The target is the delta subunit of a bacterial 2-oxoglutarate/2-oxoacid ferredoxin oxidoreductase, a ferredoxin-like 4Fe-4S binding protein.

Target sequence: MGKPKLKQHHINRDWCKGCGICVEFCPKNVLELDSRDKVTAVRPQDCICCKLCELRCPDLAIEIEIEE

Starting antibody Fv, numbered sequentially along each chain: VH: EVQLLESGGGLVQPGGSLRLSCAASGFTYDIASISWVRQAPGKGLEWVSSIQLITGITYYADSVKGRFTISRDNSKNTLYLQMNSLRAEDTAVYYCARTLVGYGVRTNAFDVWGQGTTVTVSS VL: QAVLTQPASLSASPGASASLTCTLRSGFNVDDNYIYWYQQKPGSPPQYLLRYLEDSKKQQGSGVPSRFSGSKDASANAGILLISGLQSEDEADYYCMIRQHSVRVFGGGTKLTVL

Predicted starting complex, target first:
């Protein structure tokens, strides 16, 4: 059974309010807040496509796109 | 009310080891990060290490990488800083401090600090 | 060169204003960084005062009087903590901080004396 592969994170910086929830719940430390408190994917190669970031974002600012 | 209380400071010789504790109480929030911040005598503040409480992911300042280890004992709600290969420049008051993460309350600042515990590294 | 530079000391009179600067090293842009400010009185841990990115993105710490405010001087690449209506209890050390992802960097601190 093949593992899901991340294509990319889609981040709407205007919508991101920098709450940090997605960072604190990422089990692979893929996400960090930058110096303006905007989420960025700093280690996307470690993403396991768990979708916790997109499911927990109260601002709908982050989604993941998975390759088929 | 969140309170942080450090302990375990003392006098130690260069090359020695010491383990600091940070007892955390009143954690009614779901999400937090705990950090160690130190202050050498008559000097400024220096961030040392952080741990994310949910994932256990840790971070270290370059000045302490490989010598210091931050960890958590979930059964006791206590965090530790294991300090090995201590040097004179590690002499400082060590504070533990919290960053609260959450919708509507987020600061990304150290908003709660303990009283500090003193580490002296001296021959 | 230090990432953040603060003057070592500053003096001001009661009732006046003090303007504390925090200058970022070349390679860092003050416009891209929240500047966090902390107050530390002798014998006590630091206390969070406020953070400032821009007028629409700022936050006052809990219980911090409104006479403490943040701003920036982009031409000097500096964050500014303004303390108006100085009181004797404002005599303290003041630290700025920036956060680069998981890393936190403090300035060297400014000792404010109220005379």
């Amino acid at each position: 059974m093949g593992k899901p592969k991340l294509k990319q994170h889609h981040i709407n910086r205007d919508w991101c309010k920098g709450c940090g929830i997605c960072v604190e719940f990422c089990p692979k430390n893929v996400l960090e807040l930058d110096s303006r408190d905007k989420v960025t994917a700093v280690r996307p190669q470690d993403c396991i496509c768990c979708k916790l970031c997109e499911l927990r974002c109260p601002d709908l600012a982050i989604e993941i796109e998975i390759e088929e | 009310e969140v309170q942080l209380l450090e302990s375990g400071g003392g006098l130690v010789q260069p090359g020695g080891s010491l383990r600091l504790s940070c007892a955390a109480s009143g954690f009614t929030y779901d999400i937090a990060s705990i950090s160690w911040v130190r202050q050498a005598p008559g000097k400024g503040l220096e961030w040392v290490s952080s741990i994310q409480l949910i994932t256990g992911i840790t971070y270290y300042a370059d000045s302490v990488k490989g010598r210091f280890t931050i960890s958590r004992d979930n059964s006791k709600n206590t965090l530790y800083l294991q300090m090995n290969s201590l040097r004179a420049e590690d002499t400082a008051v060590y504070y533990c401090a919290r960053t609260l993460v959450g919708y509507g309350v987020r600061t990304n600042a150290f908003d709660v600090w303990g009283q500090g515990t003193t580490v002296t590294v001296s021959s | 060169q230090a990432v953040l530079t603060q003057p070592a000391s500053l003096s001001a009179s009661p009732g006046a204003s003090a303007s504390l600067t925090c200058t970022l090293r070349s390679g860092f842009n003050v416009d891209d960084n929240y500047i966090y400010w902390y107050q530390q009185k002798p014998g006590s841990p630091p206390q969070y005062l406020l953070r400032y990115l821009e007028d629409s993105k700022k936050q006052q710490g809990s219980g911090v009087p409104s006479r403490f405010s943040g701003s920036k001087d982009a031409s000097a690449n500096a964050g500014i903590l303004l303390i108006s209506g100085l009181q004797s209890e404002d005599e303290a050390d003041y630290y700025c901080m920036i956060r680069q992802h998981s890393v936190r960097v403090f300035g060297g601190g400014t000792k404010l004396t109220v005379l």

Nothing here is measured: all structures and effects on binding are computed predictions.

Is heavy I54Y a gain, a loss or a wash against the starting design, which serves as the reference? A predicted wash. In CDR-H2, isoleucine rests against F25 on a target helix, and tyrosine does the same. Either side chain seems to offer that ring enough nonpolar surface, and the reference stays as it is.

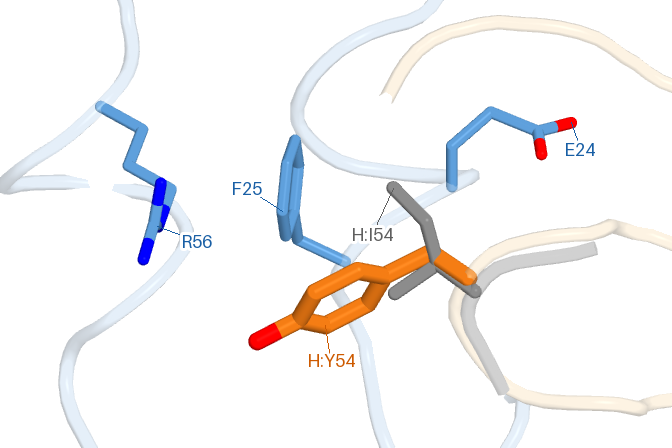
Heavy I54Y is shown near target E24, F25 and R56, with the old side chain in gray, the new one in orange and target residues in blue. These views use one predicted model apiece and draw its polar contacts as dashes; a bond that most other predictions lack is treated as absent in the text.

What impact does light Y34R have on binding strength? Predicted strength is about the same. Both residues make a backbone-to-backbone hydrogen bond from CDR-L1 to target S35. Arginine gives up contact with target R36 and forms a salt bridge with target D37. Elsewhere, light Y36 gains a hydrogen bond to that aspartate, while heavy R106 loses its packing against target G18 and C19. The gains and losses may cancel, and the tyrosine stays.

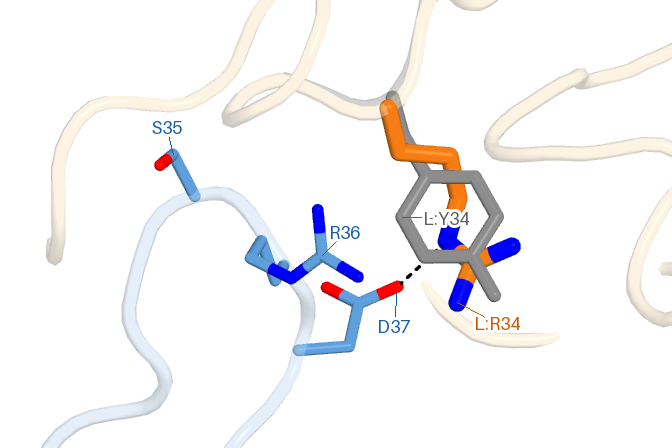
Light Y34R is shown with target S35, R36 and D37.

Is heavy S33R a good or a bad idea for binding? A very good one: predicted affinity rises sharply. The short serine in CDR-H1 only grazes target E24, whereas arginine lies against it and forms a salt bridge. Reaching this helical glutamate with a positive charge probably explains the gain. This mutant becomes the reference.

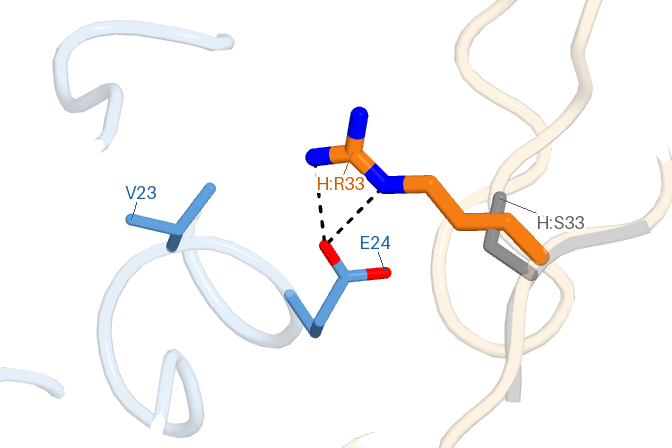
Heavy S33R is shown with target V23 and E24.

A quick check on light D32H: gain, loss or wash? A predicted loss. Histidine keeps the backbone hydrogen bond from CDR-L1 to target S35 and touches target R36, but the aspartate's salt bridge to that arginine is gone. Target R36 also loses its backbone hydrogen bond with light D31 and its salt bridge with light E54, suggesting that the aspartate holds it in place for other partners.

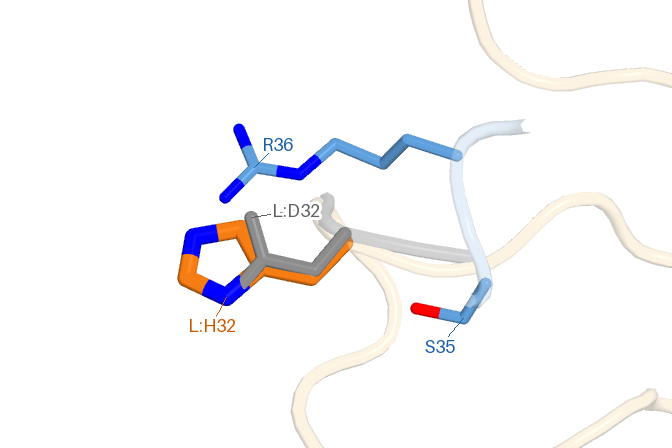
Light D32H appears beside target S35 and R36.

How does light N33M affect binding strength? It is essentially unaffected in the prediction. Methionine settles against target S35, which the CDR-L1 asparagine hardly reaches. Extra nonpolar contact with a small polar residue seems to be worth little, so the replacement is not kept.

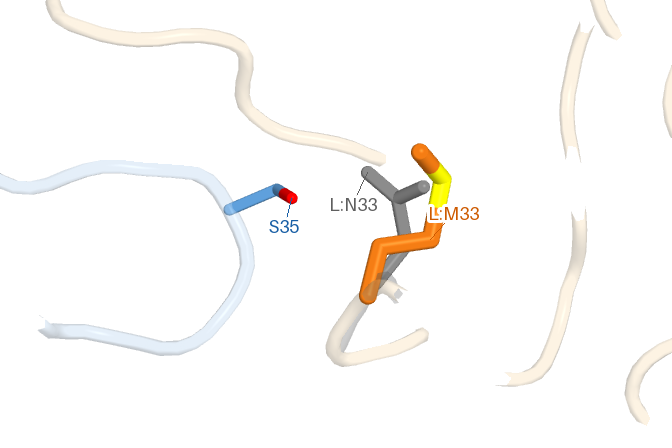
Light N33M appears beside target S35.

Heavy R33K: good idea or bad? Bad, as predicted binding drops. Lysine retains both the packing and the salt bridge with target E24, so the contacts alone do not explain the result. Arginine's longer reach and flat guanidinium group may fit the carboxylate better.

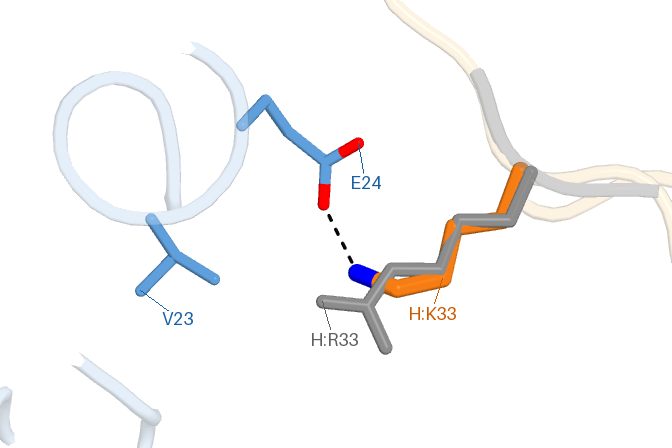
Heavy R33K is drawn with target V23 and E24.

Does heavy Q52H come out as a gain, a loss or a wash? A large predicted loss. Histidine in CDR-H2 contacts target E24 as glutamine does, but heavy R33 no longer packs against that glutamate. The rigid ring may disturb the neighboring arginine, although the visible change is small for so large a drop.

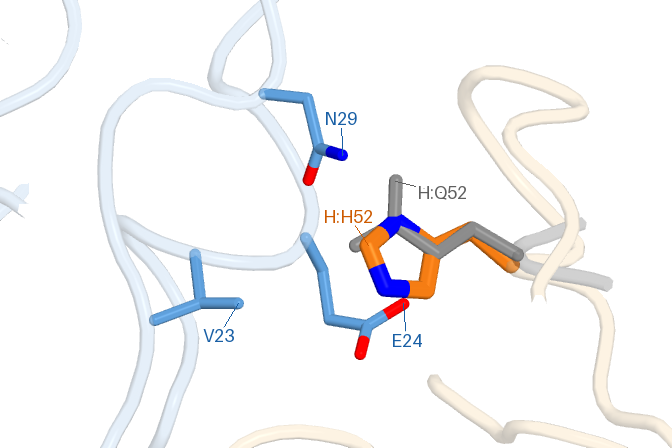
Heavy Q52H is drawn with target V23, E24 and N29.

What does light D32K do to binding strength? Computed strength decreases. As with histidine, the backbone bond to target S35 survives, while target R36 loses its salt bridges and its bond with light D31. Lysine lies against the arginine but cannot complement its charge, which again points to a need for the acid.

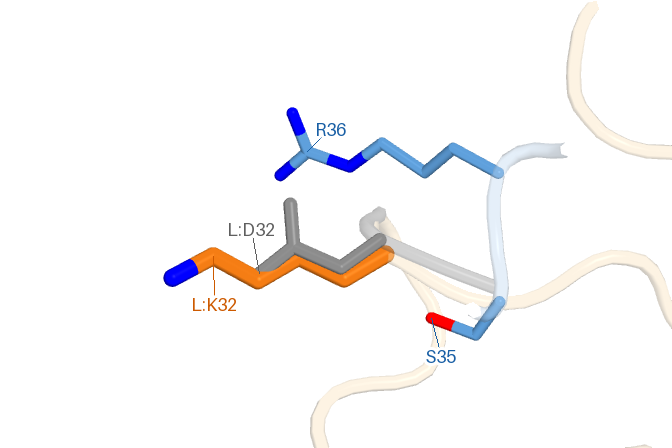
Light D32K is shown next to target S35 and R36.

Would light D32Y be a good or a bad idea for binding? A bad one, with a steep fall in predicted affinity. Tyrosine keeps the bond to target S35 and leans on target R36, and the same polar network around that arginine comes apart. The contacts do not show why it fares worse than histidine or lysine, though its bulk may add a cost.

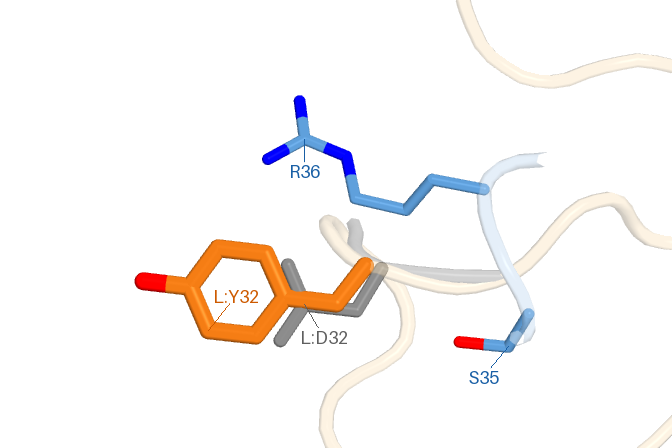
Light D32Y is shown next to target S35 and R36.

Gain, loss or wash for heavy R33G? A large loss, by prediction. Glycine has no side chain to reach target E24, so the packing and salt bridge disappear. Heavy Y103 also gains contact with target I21 and loses its hydrogen bond to target D59. The missing charge pair is the likeliest main cause.

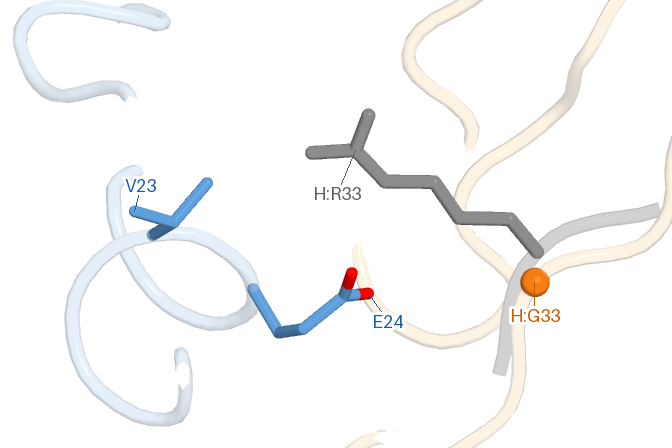
Heavy R33G appears with target V23 and E24.

What is the impact of heavy A32K on binding strength? Modelled strength decreases. Alanine and lysine alike only brush target E24, so direct contacts offer no explanation. A long, charged side chain might unsettle CDR-H1 right beside heavy R33.

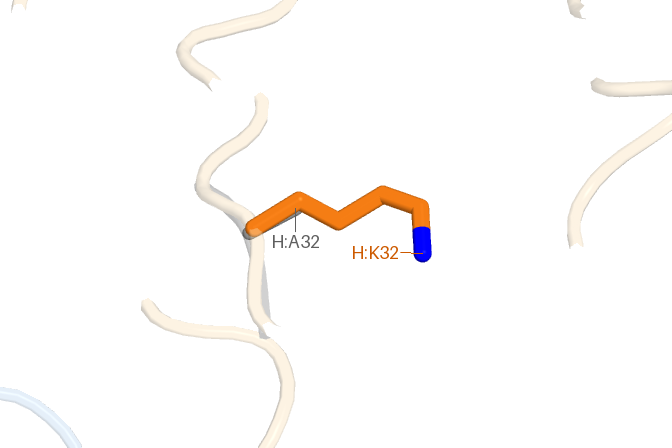
Heavy A32K is shown with no target residue close enough to be drawn.

Is light E54N a good idea for binding, or a bad one? Bad: binding is expected to drop. The CDR-L2 glutamate forms a salt bridge with target R36, while the shorter, neutral asparagine makes no lasting target contact. Light K57 no longer sits close to the like charge of that arginine, and heavy V101 picks up target I21, but these changes apparently do not make up for the lost bridge.

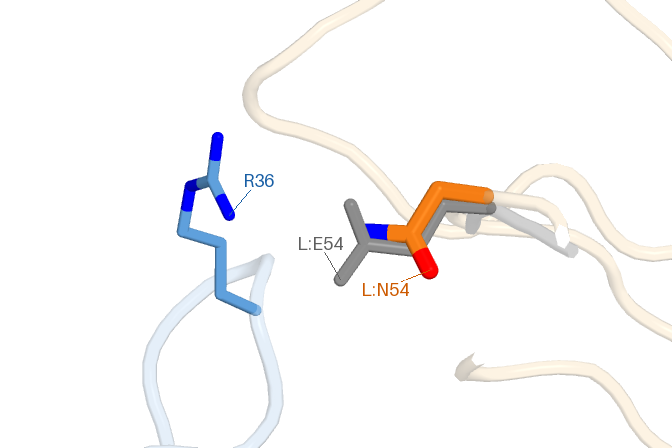
Light E54N appears with target R36.

A quick check on light R99M: gain, loss or wash? A computed loss. From CDR-L3, arginine hydrogen-bonds to the backbone of target L33 and D34, rests against that leucine and forms a salt bridge with target D37. Methionine merely skims this stretch. It has much of the length but neither the charge nor the hydrogen-bond donors that the site appears to need.

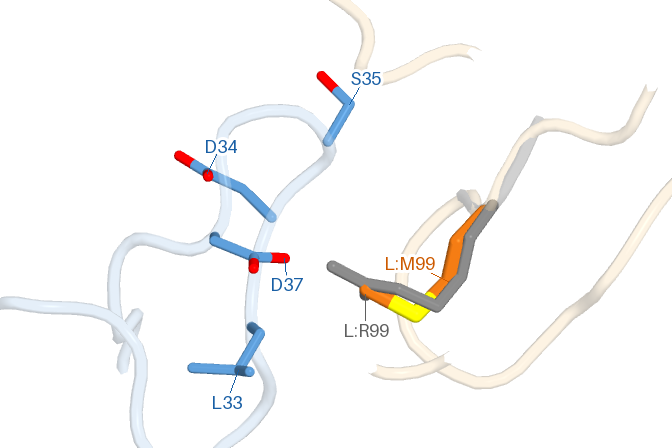
Light R99M is drawn with target L33, D34, S35 and D37.

How does binding strength respond to heavy V101Y? Predicted strength increases. Valine in CDR-H3 touches target G20 and E24, while tyrosine in this model packs against only the glutamate. The contacts do not account for the gain, though a broad ring may cover this part of the helix better. The mutant, which also carries heavy S33R, becomes the reference.

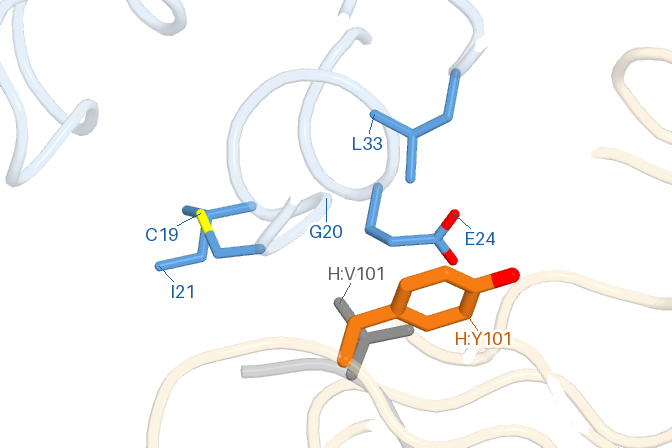
Heavy V101Y is drawn with target C19, G20, I21, E24 and L33.

Heavy R33A: good or bad for binding? Very bad, as predicted affinity falls sharply. Alanine loses the packing and salt bridge with target E24, and heavy Q52 loses the hydrogen bond it makes to that residue in the reference. New packing by heavy I31 and Y101 does not rescue it. Since alanine and glycine both do poorly, the absent arginine is a likelier cause than glycine's flexibility.

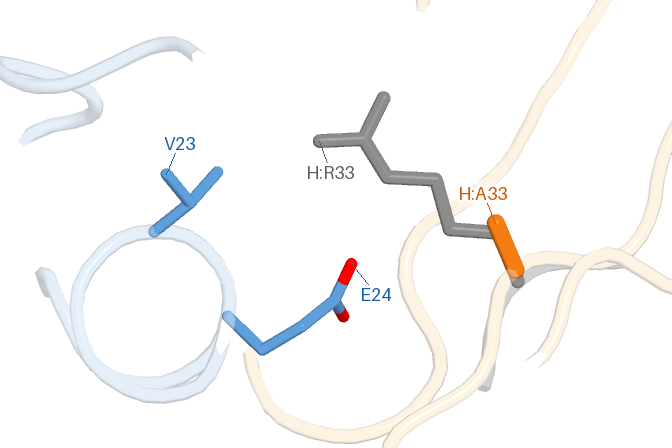
Heavy R33A is shown beside target V23 and E24.

Is heavy R106N a gain, a loss or a wash? A predicted gain. In the reference, this CDR-H3 arginine hydrogen-bonds to the backbone of target K17 and lies against target G18 and C19. Asparagine keeps the cysteine contact and bonds to the backbone of target G18, as heavy N108 now does too. A compact amide may fit this loop more closely. The replacement is carried into the reference.

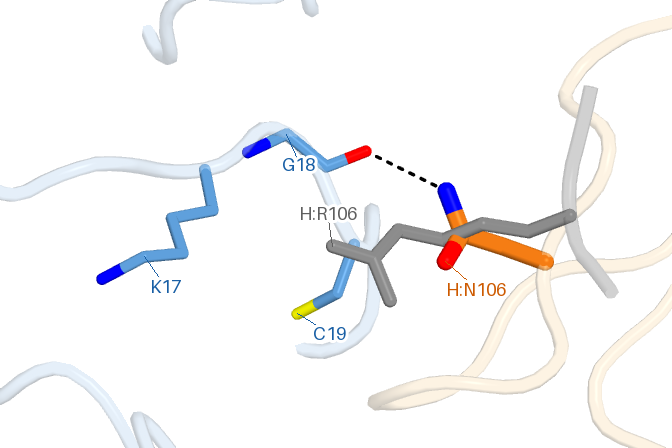
Heavy R106N is shown beside target K17, G18 and C19.

What effect does heavy I57V have on binding strength? Little or none is predicted. Both branched side chains reach from CDR-H2 to target N29, so isoleucine's extra carbon appears dispensable. The reference is unchanged.

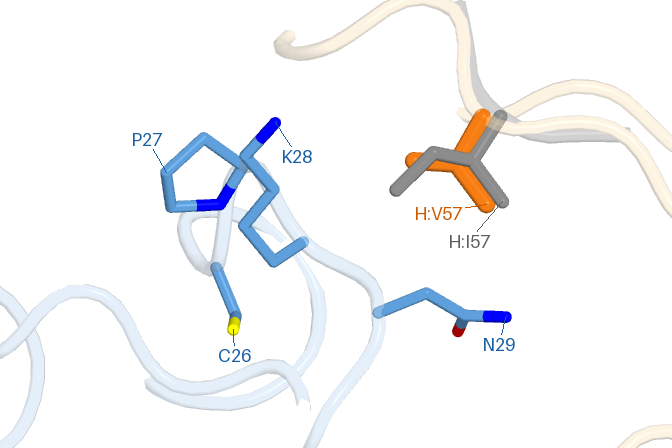
Heavy I57V appears with target C26, P27, K28 and N29.

Is light S102E a good or a bad idea for binding? Neither, really: predicted binding holds steady. The CDR-L3 serine has a backbone hydrogen bond with target E32. Glutamate instead packs against that residue, bringing like charges together, and light N33 loses contact with target S35. The contacts do not explain why this costs so little, though solvent may screen the charges. The serine stays.

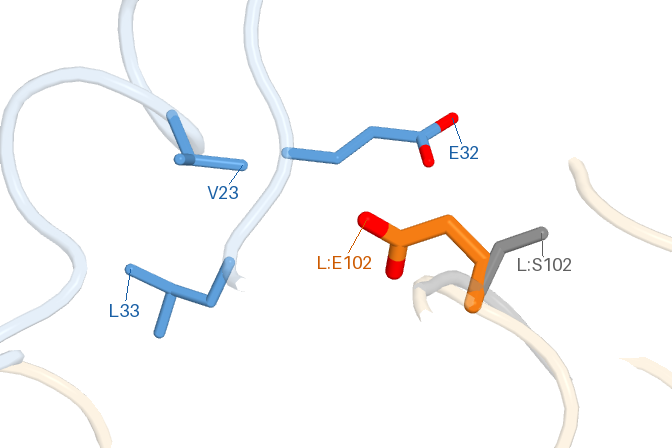
Light S102E appears with target V23, E32 and L33.

The best design overall is heavy S33R + V101Y + R106N with the light chain unchanged. It is predicted to bind far better than the start, and its interface is modelled with confidence.

Final sequence: VH: EVQLLESGGGLVQPGGSLRLSCAASGFTYDIARISWVRQAPGKGLEWVSSIQLITGITYYADSVKGRFTISRDNSKNTLYLQMNSLRAEDTAVYYCARTLYGYGVNTNAFDVWGQGTTVTVSS VL: QAVLTQPASLSASPGASASLTCTLRSGFNVDDNYIYWYQQKPGSPPQYLLRYLEDSKKQQGSGVPSRFSGSKDASANAGILLISGLQSEDEADYYCMIRQHSVRVFGGGTKLTVL

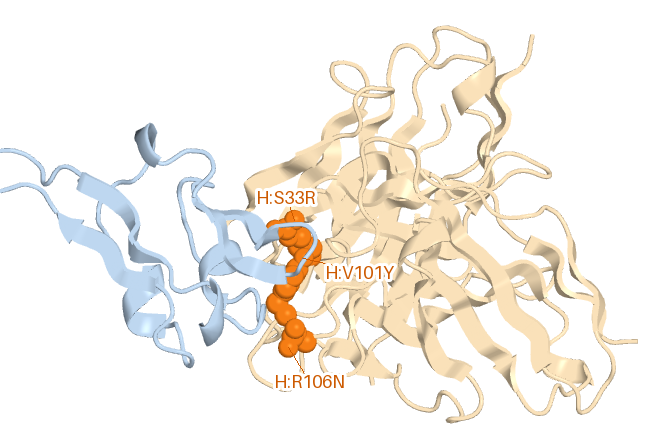
The whole final complex is shown with the target in pale blue, the binder in pale orange and the side chains of heavy S33R + V101Y + R106N as orange spheres.

The predictions favor a binder that surrounds target E24 with arginine at heavy 33, glutamine at heavy 52 and tyrosine at heavy 101. Lysine is a poorer substitute for that arginine, and small residues there, or histidine at heavy 52, are strongly disfavored. Lysine at heavy 32 is also best avoided. Along target G18 and C19, the models prefer asparagine to arginine at heavy 106, where the short amide bonds to the target backbone.

On the light chain, the predictions favor complementary charges: acids at light 32 and 54 for target R36, and arginine at light 99 for target D37 and the nearby backbone. Every replacement tried that removes one of these salt bridges lowers predicted binding, even where packing takes its place. There is more latitude at heavy 54 and 57 and at light 33, 34 and 102, where the replacements tried make little computed difference.